Nanobody design against a DUF1617 protein

The target is a DUF1617 domain-containing protein from Actinomycetes.

Target sequence: MRIMLANQYLQPVAELLTEMPLKASQSRARSKLLTLVTQALARFGEDEYELVAEYAARDDNGAPLLDSDGTFRLANPDQAAEFMTARTRLLESLAEVSGPTYDTHLTDLKTLLDSYDGELSGQTAEAYDVLYDAIEAASGKEHQ

Starting nanobody, numbered sequentially rather than by an antibody scheme: EVQLVESGGGLVQAGGSLRLSCVASGITGSLRSAAWYRQPPGNERDWVATINNGRKIYADSVKGRFTVSRDNAKNTLYLQMNSLEPEDTATYYCWDFKEEIWGQGTLVTVSS

This is the structural model for those sequences.
Amino acid sequence: MRIMLANQYLQPVAELLTEMPLKASQSRARSKLLTLVTQALARFGEDEYELVAEYAARDDNGAPLLDSDGTFRLANPDQAAEFMTARTRLLESLAEVSGPTYDTHLTDLKTLLDSYDGELSGQTAEAYDVLYDAIEAASGKEHQ
Amino acid sequence: EVQLVESGGGLVQAGGSLRLSCVASGITGSLRSAAWYRQPPGNERDWVATINNGRKIYADSVKGRFTVSRDNAKNTLYLQMNSLEPEDTATYYCWDFKEEIWGQGTLVTVSS
């Protein structure tokens, strides 16, 4: 299994996957994808922390000074534009959602998404569209 | 060598609360990307919640009842469990995504 999602969509896709009420046969495909998405989300979280640590004000122990929600204050306000550029590049960068799985996993996911009739809100609807496109792109490459 | 140790499990009546802890030793910065799993008796491990650098995701069955959090200074992951139900009975494990290691688990038993 190998699909590509921009880092900014990893969290919304994980939330969509957890909210799907699925039969056991579909739940296997969803749960195995969710595992891969959470692994990619963990790598993004480490990259995000490293970016913040490069720019953040530090506490008395030299650690980045972060609020409980992960927000922070720049150590040097003159670097605000540089930080925002780097953060935008990180958010828009494609994460590889990949790992060992079973032969029909992409086909099962496409079938699951095609048959999903749950209600979708704006953010959840966007996550559905992004995931659907990523799975279709990966399915096309597997036929080559 | 990073080790994860869960604690805070025990016997609690339905509707009660427990707070689980997972302490990482050996490497600073562990558990920034971490998860709680649970294994009900005779079943496979089920995902419960993930925290990723302050971002939190919950399994639908625990959303609104459980809260995952991390204390950076103590290198400790927490799971606050409220409104406990008998179906929450399981051994609870923490997982560190960076080191790819499990803790040894802590047993939670919810009686009716």

Every structure and outcome here comes from computer prediction, with nothing measured in a lab.

Problem: What do S33T in the binder's CDR1 loop and N52F and R55D in its CDR2 loop do together?

Solution: They are predicted to weaken binding. The swaps add a methyl group, introduce an aromatic ring and reverse a charge. Neither design has a reliable placement on the target, so contacts cannot explain the result. The starting design remains the baseline, the best design so far.

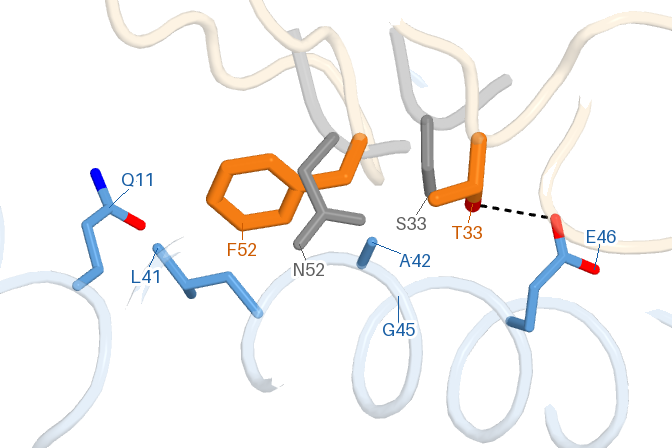
S33T and N52F near target Leu41, Ala42 and Glu46, with old side chains gray, new ones orange and target residues blue. Dashes in these pictures mark polar contacts in a single prediction; the description keeps to bonds found in a majority of the models.

Problem: How does R55K, which keeps a positive charge in CDR2, fare?

Solution: It comes out behind in the prediction. Lysine offers a single amine where arginine has a broad guanidinium group, but with the docking uncertain, no particular contact can be blamed.

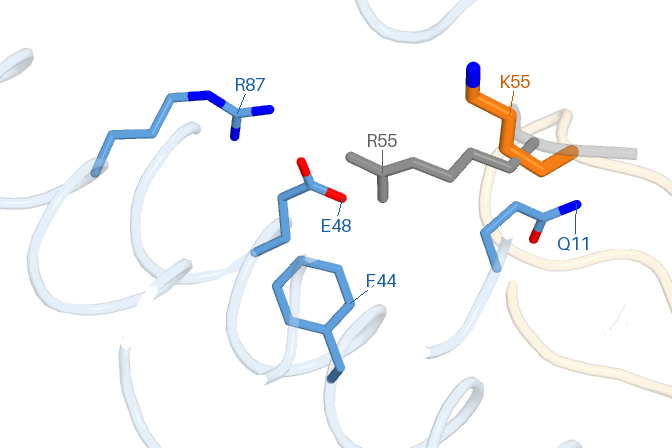
R55K with target Gln11, Phe44, Glu48 and Arg87.

Problem: What happens when F97L replaces an aromatic ring in CDR3?

Solution: The variant is a poorer predicted binder. Leucine keeps the position hydrophobic with less bulk, and the nanobody still finds no definite site.

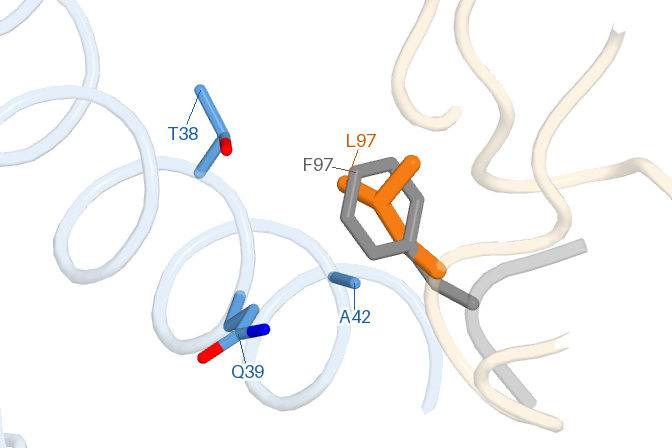
F97L beside target Thr38, Gln39 and Ala42.

Problem: What is the effect of a long, positive side chain in CDR2, through N53R?

Solution: The swap is predicted to destabilize the complex. Arginine can form salt bridges that asparagine cannot, but the model is too unsure to assign partners to either.

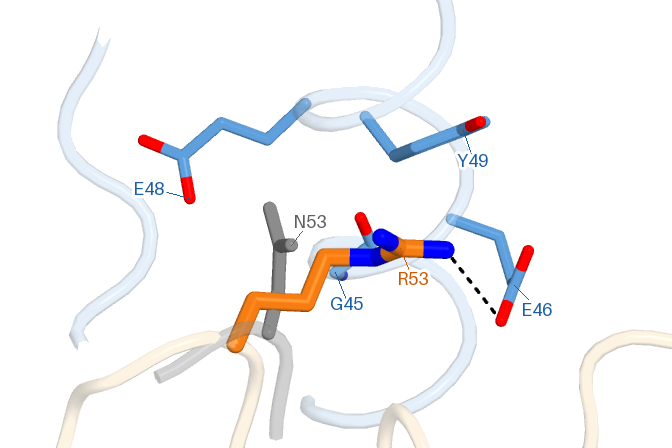
N53R near target Glu46, Glu48 and Tyr49.

Problem: How does the neighbouring CDR2 position respond to N52Y?

Solution: This trial falls behind the baseline in the prediction. A small amide becomes a large phenol ring, with no trustworthy interface to show why that matters.

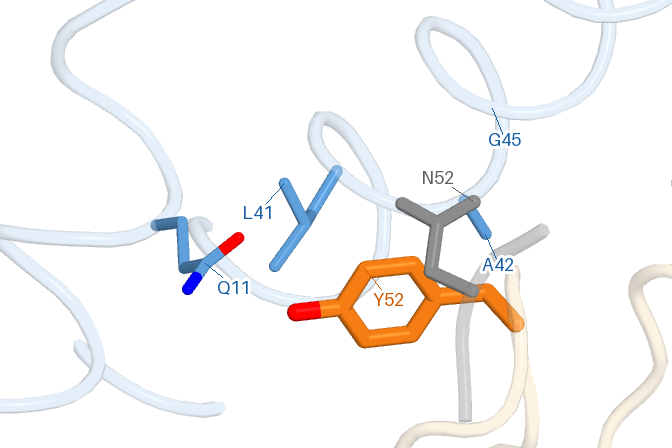
N52Y with target Gln11, Leu41, Ala42 and Gly45.

Problem: What does S33R do in CDR1?

Solution: It is predicted to weaken binding. Arginine adds both length and charge, and the unresolved docking leaves open which is responsible.

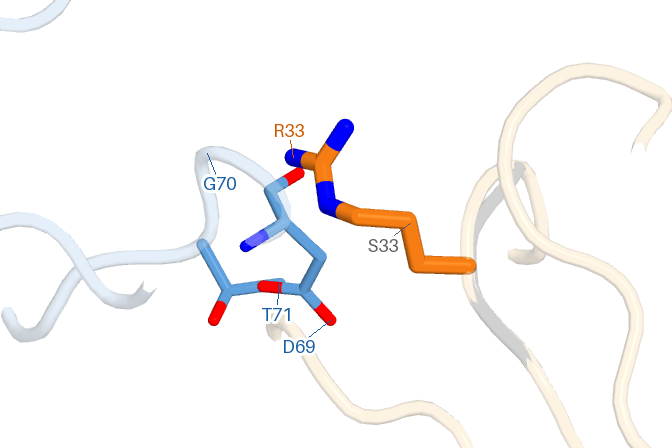
S33R near target Asp69, Gly70 and Thr71, with the old binder laid onto the new pose.

Problem: What follows from combining R32W in CDR1 with N52V and I57H in CDR2?

Solution: The combination gives a poorer predicted binder. Positions 32 and 52 become more hydrophobic and position 57 more polar. Their effects cannot be separated, and there are no dependable contacts to consult.

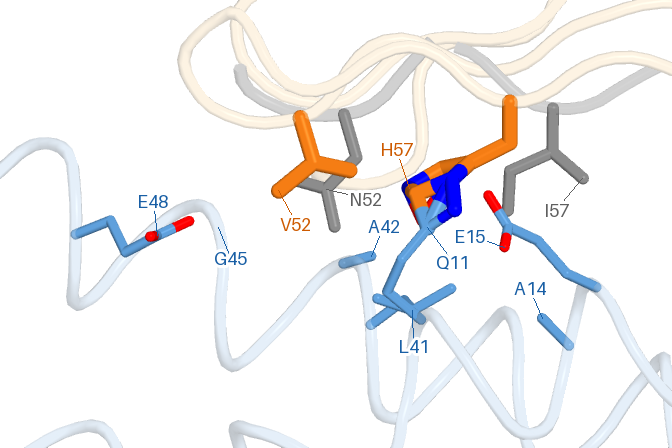
I57H and N52V near target Gln11, Ala14, Glu15, Leu41 and Ala42.

Problem: What if R32Y and S33D in CDR1, with R55S in CDR2, make the loops more negative?

Solution: The design comes out behind in the prediction. Removing two arginines and adding an aspartate leaves the binding mode undetermined, and the starting sequence is still the baseline.

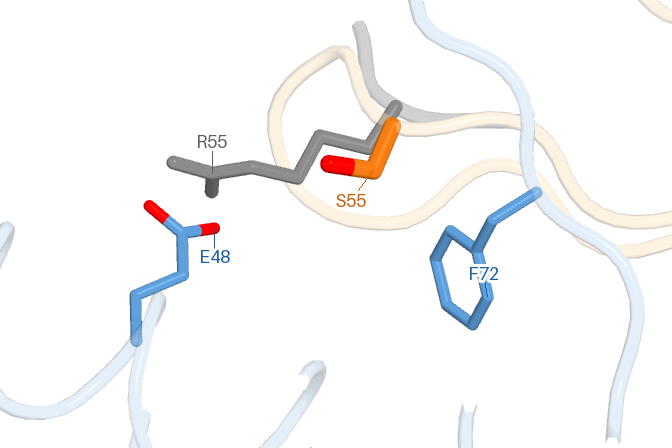
R55S near target Glu48 and Phe72, with the old binder overlaid on the new pose.

Problem: What does I57L, an exchange of isomers in CDR2, do?

Solution: It is predicted to strengthen binding greatly. The nanobody now takes a well-defined position, with its Leu57 resting against target Ala14 and Glu15. Isoleucine branches next to the backbone and leucine one carbon further out, so the gain probably reflects shape more than hydrophobicity, although there are no reliable earlier contacts for comparison. I57L enters the baseline.

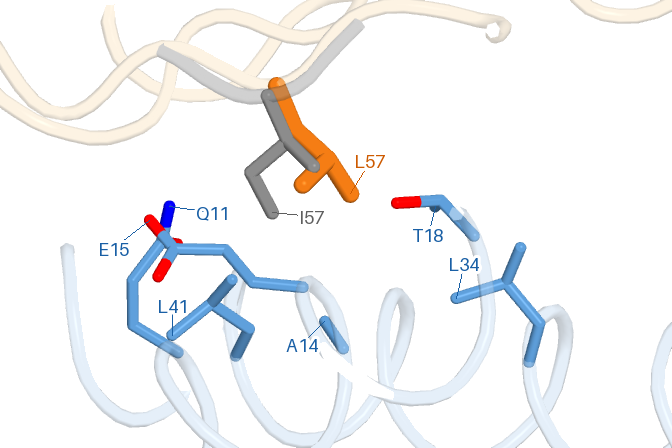
I57L among target Gln11, Ala14, Glu15, Thr18 and Leu41.

Problem: How does T50L, also in CDR2, affect this baseline?

Solution: It is predicted to destabilize the complex severely. The binder's Thr50 only grazes target Thr38, yet with leucine there the defined docking disappears. A light contact need not mean spare room: the larger side chain may crowd the target helix, or the binder may need the threonine to shape its own surface. Thr50 stays.

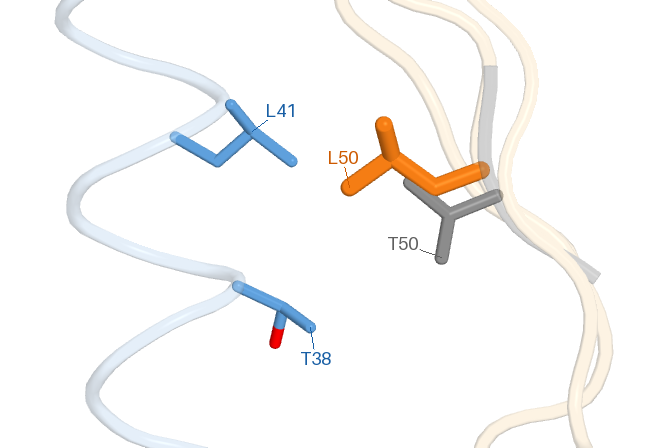
T50L beside target Thr38 and Leu41.

Problem: What comes of N52T in CDR2 together with F97A and E99R in CDR3?

Solution: This trial comes out far ahead in the prediction. The binder's Asn52 lies against target Leu41 and hydrogen-bonds to its backbone, whereas Thr52 does both with Ala42. Binder Phe97 covers target Thr38 and Ala42, while the small Ala97 meets only Ala42. Position 99 has no lasting target contact with either charge.

The whole nanobody also shifts. Its Arg32 gains contact with target Glu46 and a salt bridge to Glu50, and its Ser33 backbone gains a hydrogen bond to Glu46. In exchange, binder Arg55 stops leaning on target Gln11, the Lys56 backbone loses its hydrogen bond to that residue, and Leu57 leaves target Ala14. Less bulk at 97 may let CDR1 settle onto the helix, but no swap is tested alone, so the credit belongs to the set. All three carry forward.

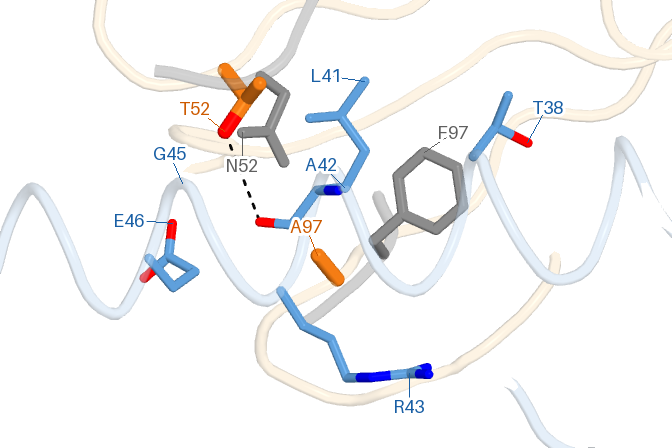
N52T and F97A along target Thr38, Leu41, Ala42, Arg43 and Glu46.

Problem: What happens when S33A removes a hydroxyl from CDR1?

Solution: Predicted binding is about unchanged. The side-chain hydrogen bonds from binder Ser33 to target Glu46 and the Ala42 backbone go, but Ala33 still nestles against both residues and keeps its own backbone bond to Glu46. Binder Thr52 moves from target Ala42 to Gly45, Asn53 meets target Tyr49, and Glu44 loses its contact and salt bridge with target Arg28. The hydroxyl appears dispensable, but with no gain the baseline keeps Ser33.

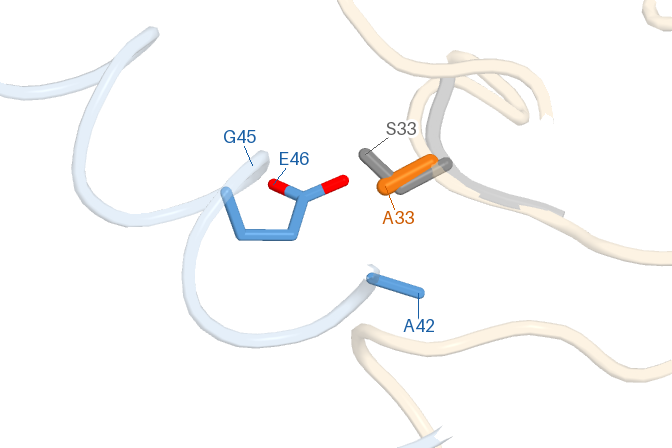
S33A with target Ala42, Gly45 and Glu46.

Problem: How do N53K and L57S in CDR2 fare alongside A97E in CDR3?

Solution: They make a much poorer predicted binder. The binder's Asn53 touches target Gly45 and Glu48 and hydrogen-bonds to the latter, while Lys53 lies against Tyr49 instead. Binder Leu57 sits against target Gln11 and Leu41, which the short Ser57 hardly reaches. Glu97 keeps the contact with target Ala42 and adds Arg43, though without a salt bridge.

Elsewhere, binder Arg32 loses target Tyr49 and Glu50, Thr50 gains target Ala42, and Thr52 slides from there to Gly45. Lost hydrophobic contact at 57 and a poorly compensated charge at 97 are plausible costs, but the trial isolates neither. All three swaps are dropped.

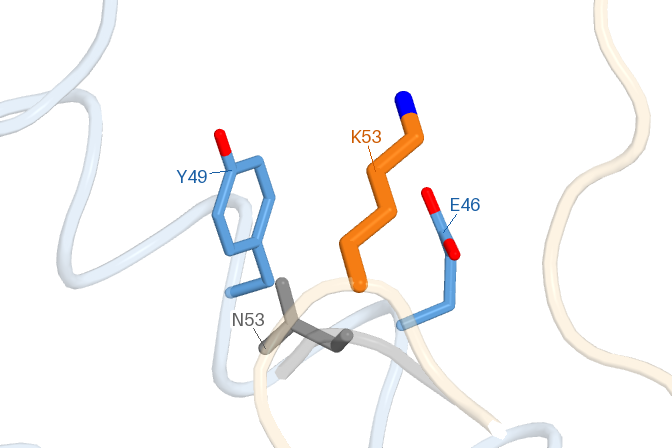
N53K near target Glu46 and Tyr49, with the old binder superimposed on the new pose.

Problem: What does neutralizing a CDR3 charge with E100Q do?

Solution: It comes out about level in the prediction. The binder's Glu100 forms a salt bridge with target Arg43, and the similarly sized Gln100 simply rests against that arginine. The charge pair seems to add little, as often happens where water competes for both partners. Glu100 remains.

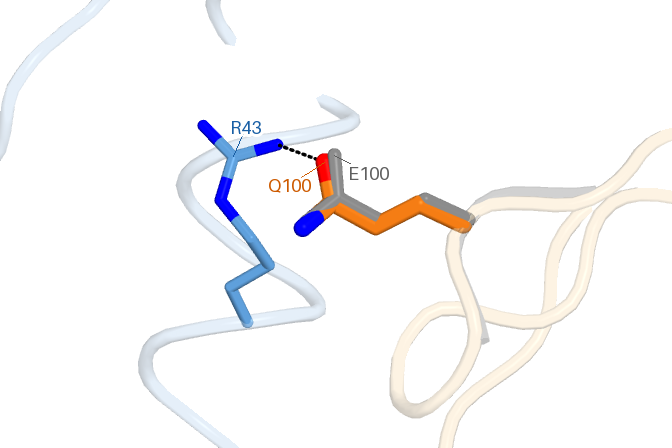
E100Q beside target Arg43.

Problem: How does the complex respond to a shorter, neutral CDR2 residue, through R55N?

Solution: Its predicted stability hardly changes. Binder Asn55 keeps the hydrogen bond to target Gln11 but gives up arginine's salt bridge to Glu48. Binder Ser33 gains a hydrogen bond to the target's Glu46 backbone, Trp95 meets target Ala42, and Thr52 trades Ala42 for Gly45. Meanwhile, binder Arg32 and Asn53 lose target Glu50 and Gly45, respectively. These changes may roughly cancel, and the baseline retains Arg55.

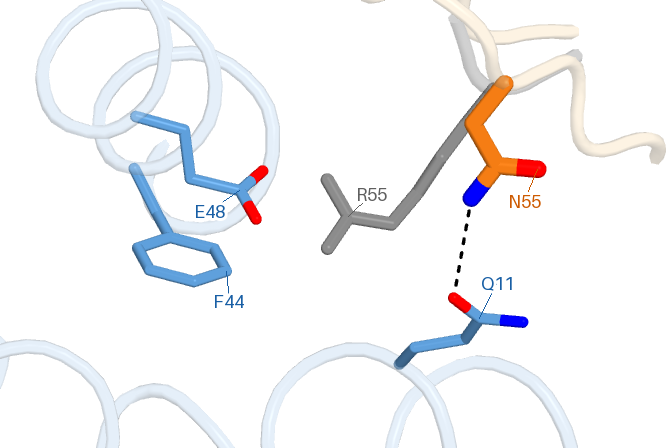
R55N with target Gln11, Phe44 and Glu48.

Problem: What happens when N53I puts a branched hydrophobic side chain in CDR2?

Solution: It is predicted to strengthen binding. The binder gives up Asn53's contact with target Gly45 and its hydrogen bond to Glu48. Ile53 instead fits against target Glu48, Tyr49 and Val52, and its backbone hydrogen-bonds to the backbone of Gly70 in a target loop. The tyrosine ring, the valine and the carbon stem of the glutamate plausibly offer a surface better suited to isoleucine than to an amide.

Nearby, binder Ser33 gains a hydrogen bond to the target's Glu46 backbone, Arg55 meets target Leu41, and Thr52 moves from target Ala42 to Gly45. Binder Arg32 loses its close packing with target Glu46 and its salt bridge to Glu50. N53I joins the baseline.

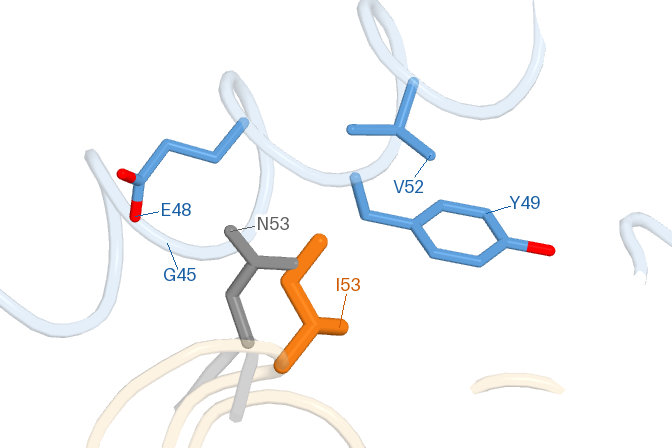
N53I among target Gly45, Glu48, Tyr49 and Val52.

Problem: What does an isoleucine do in CDR1, through R32I?

Solution: The variant is about an equal predicted binder. The binder's Arg32 forms a salt bridge with target Glu46 and lies against Tyr49, and Ile32 keeps only the tyrosine contact. Binder Ser33 gains a hydrogen bond to the target's Gly45 backbone and loses its packing with Ala42. Nonpolar contact with the ring may be enough at position 32, but the swap is not adopted.

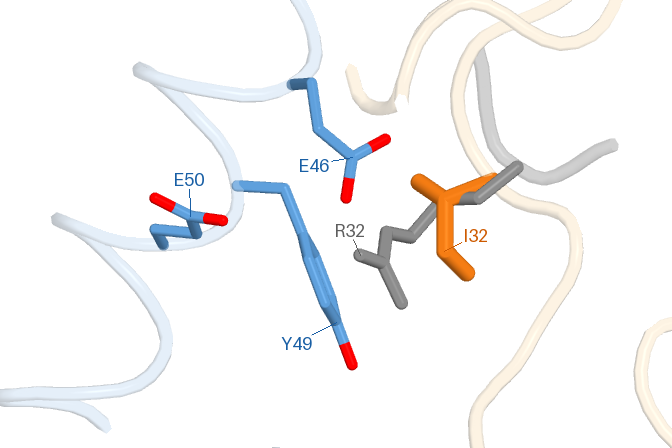
R32I near target Glu46, Tyr49 and Glu50.

The best design overall carries N52T, N53I, I57L, F97A and E99R, and comes out far ahead of the start, with a confidently predicted interface.

Final sequence: EVQLVESGGGLVQAGGSLRLSCVASGITGSLRSAAWYRQPPGNERDWVATITIGRKLYADSVKGRFTVSRDNAKNTLYLQMNSLEPEDTATYYCWDAKREIWGQGTLVTVSS

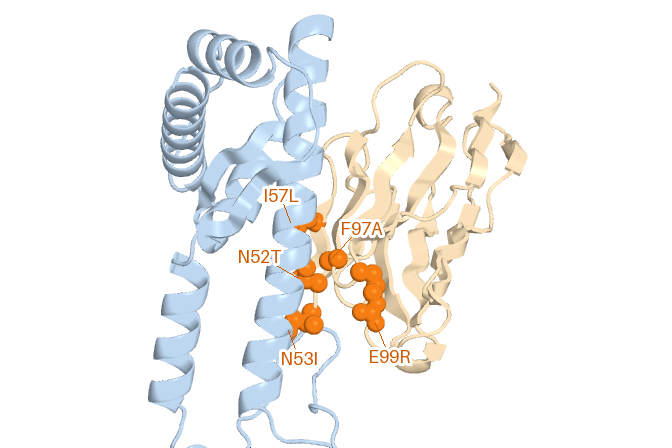
The whole final complex, with the target pale blue, the binder pale orange and side chains that differ from the start as orange spheres.

For this largely helical site, the predictions favor well-fitted aliphatic side chains in CDR2. The clearest evidence is for binder Leu57, which ends up against target Gln11, and Ile53, against target Glu48, Tyr49 and Val52. Compact residues face the target stretch from Ala42 to Glu46: serine or alanine at 33, and Thr52 and Ala97, whose benefit is seen only jointly with Arg99.

The modelled interface also includes positions that are never varied. In the framework, binder Tyr37 meets target Thr35 and Thr38, Trp47 covers target Thr18, Leu34 and Thr38, and Glu44 pairs with target Arg28 and Lys32. Binder Asp46 and Asp60 hydrogen-bond to target Ser31 and Thr18, respectively. In CDR3, Trp95 lies against target Gln39 and Ala42, and Lys98 against target Glu46.

The salt bridges from binder positions 32, 55 and 100 can each be given up singly at little predicted cost, when the replacement keeps some contact. The predictions argue most strongly against leucine at 50 and the combination of Lys53, Ser57 and Glu97. They also disfavor tyrosine at 52, arginine at 33 or 53, lysine at 55 and leucine at 97, though only in a background with uncertain docking. Overall, they favor small residues close to the target helix, flanked by hydrophobic side chains of matching shape.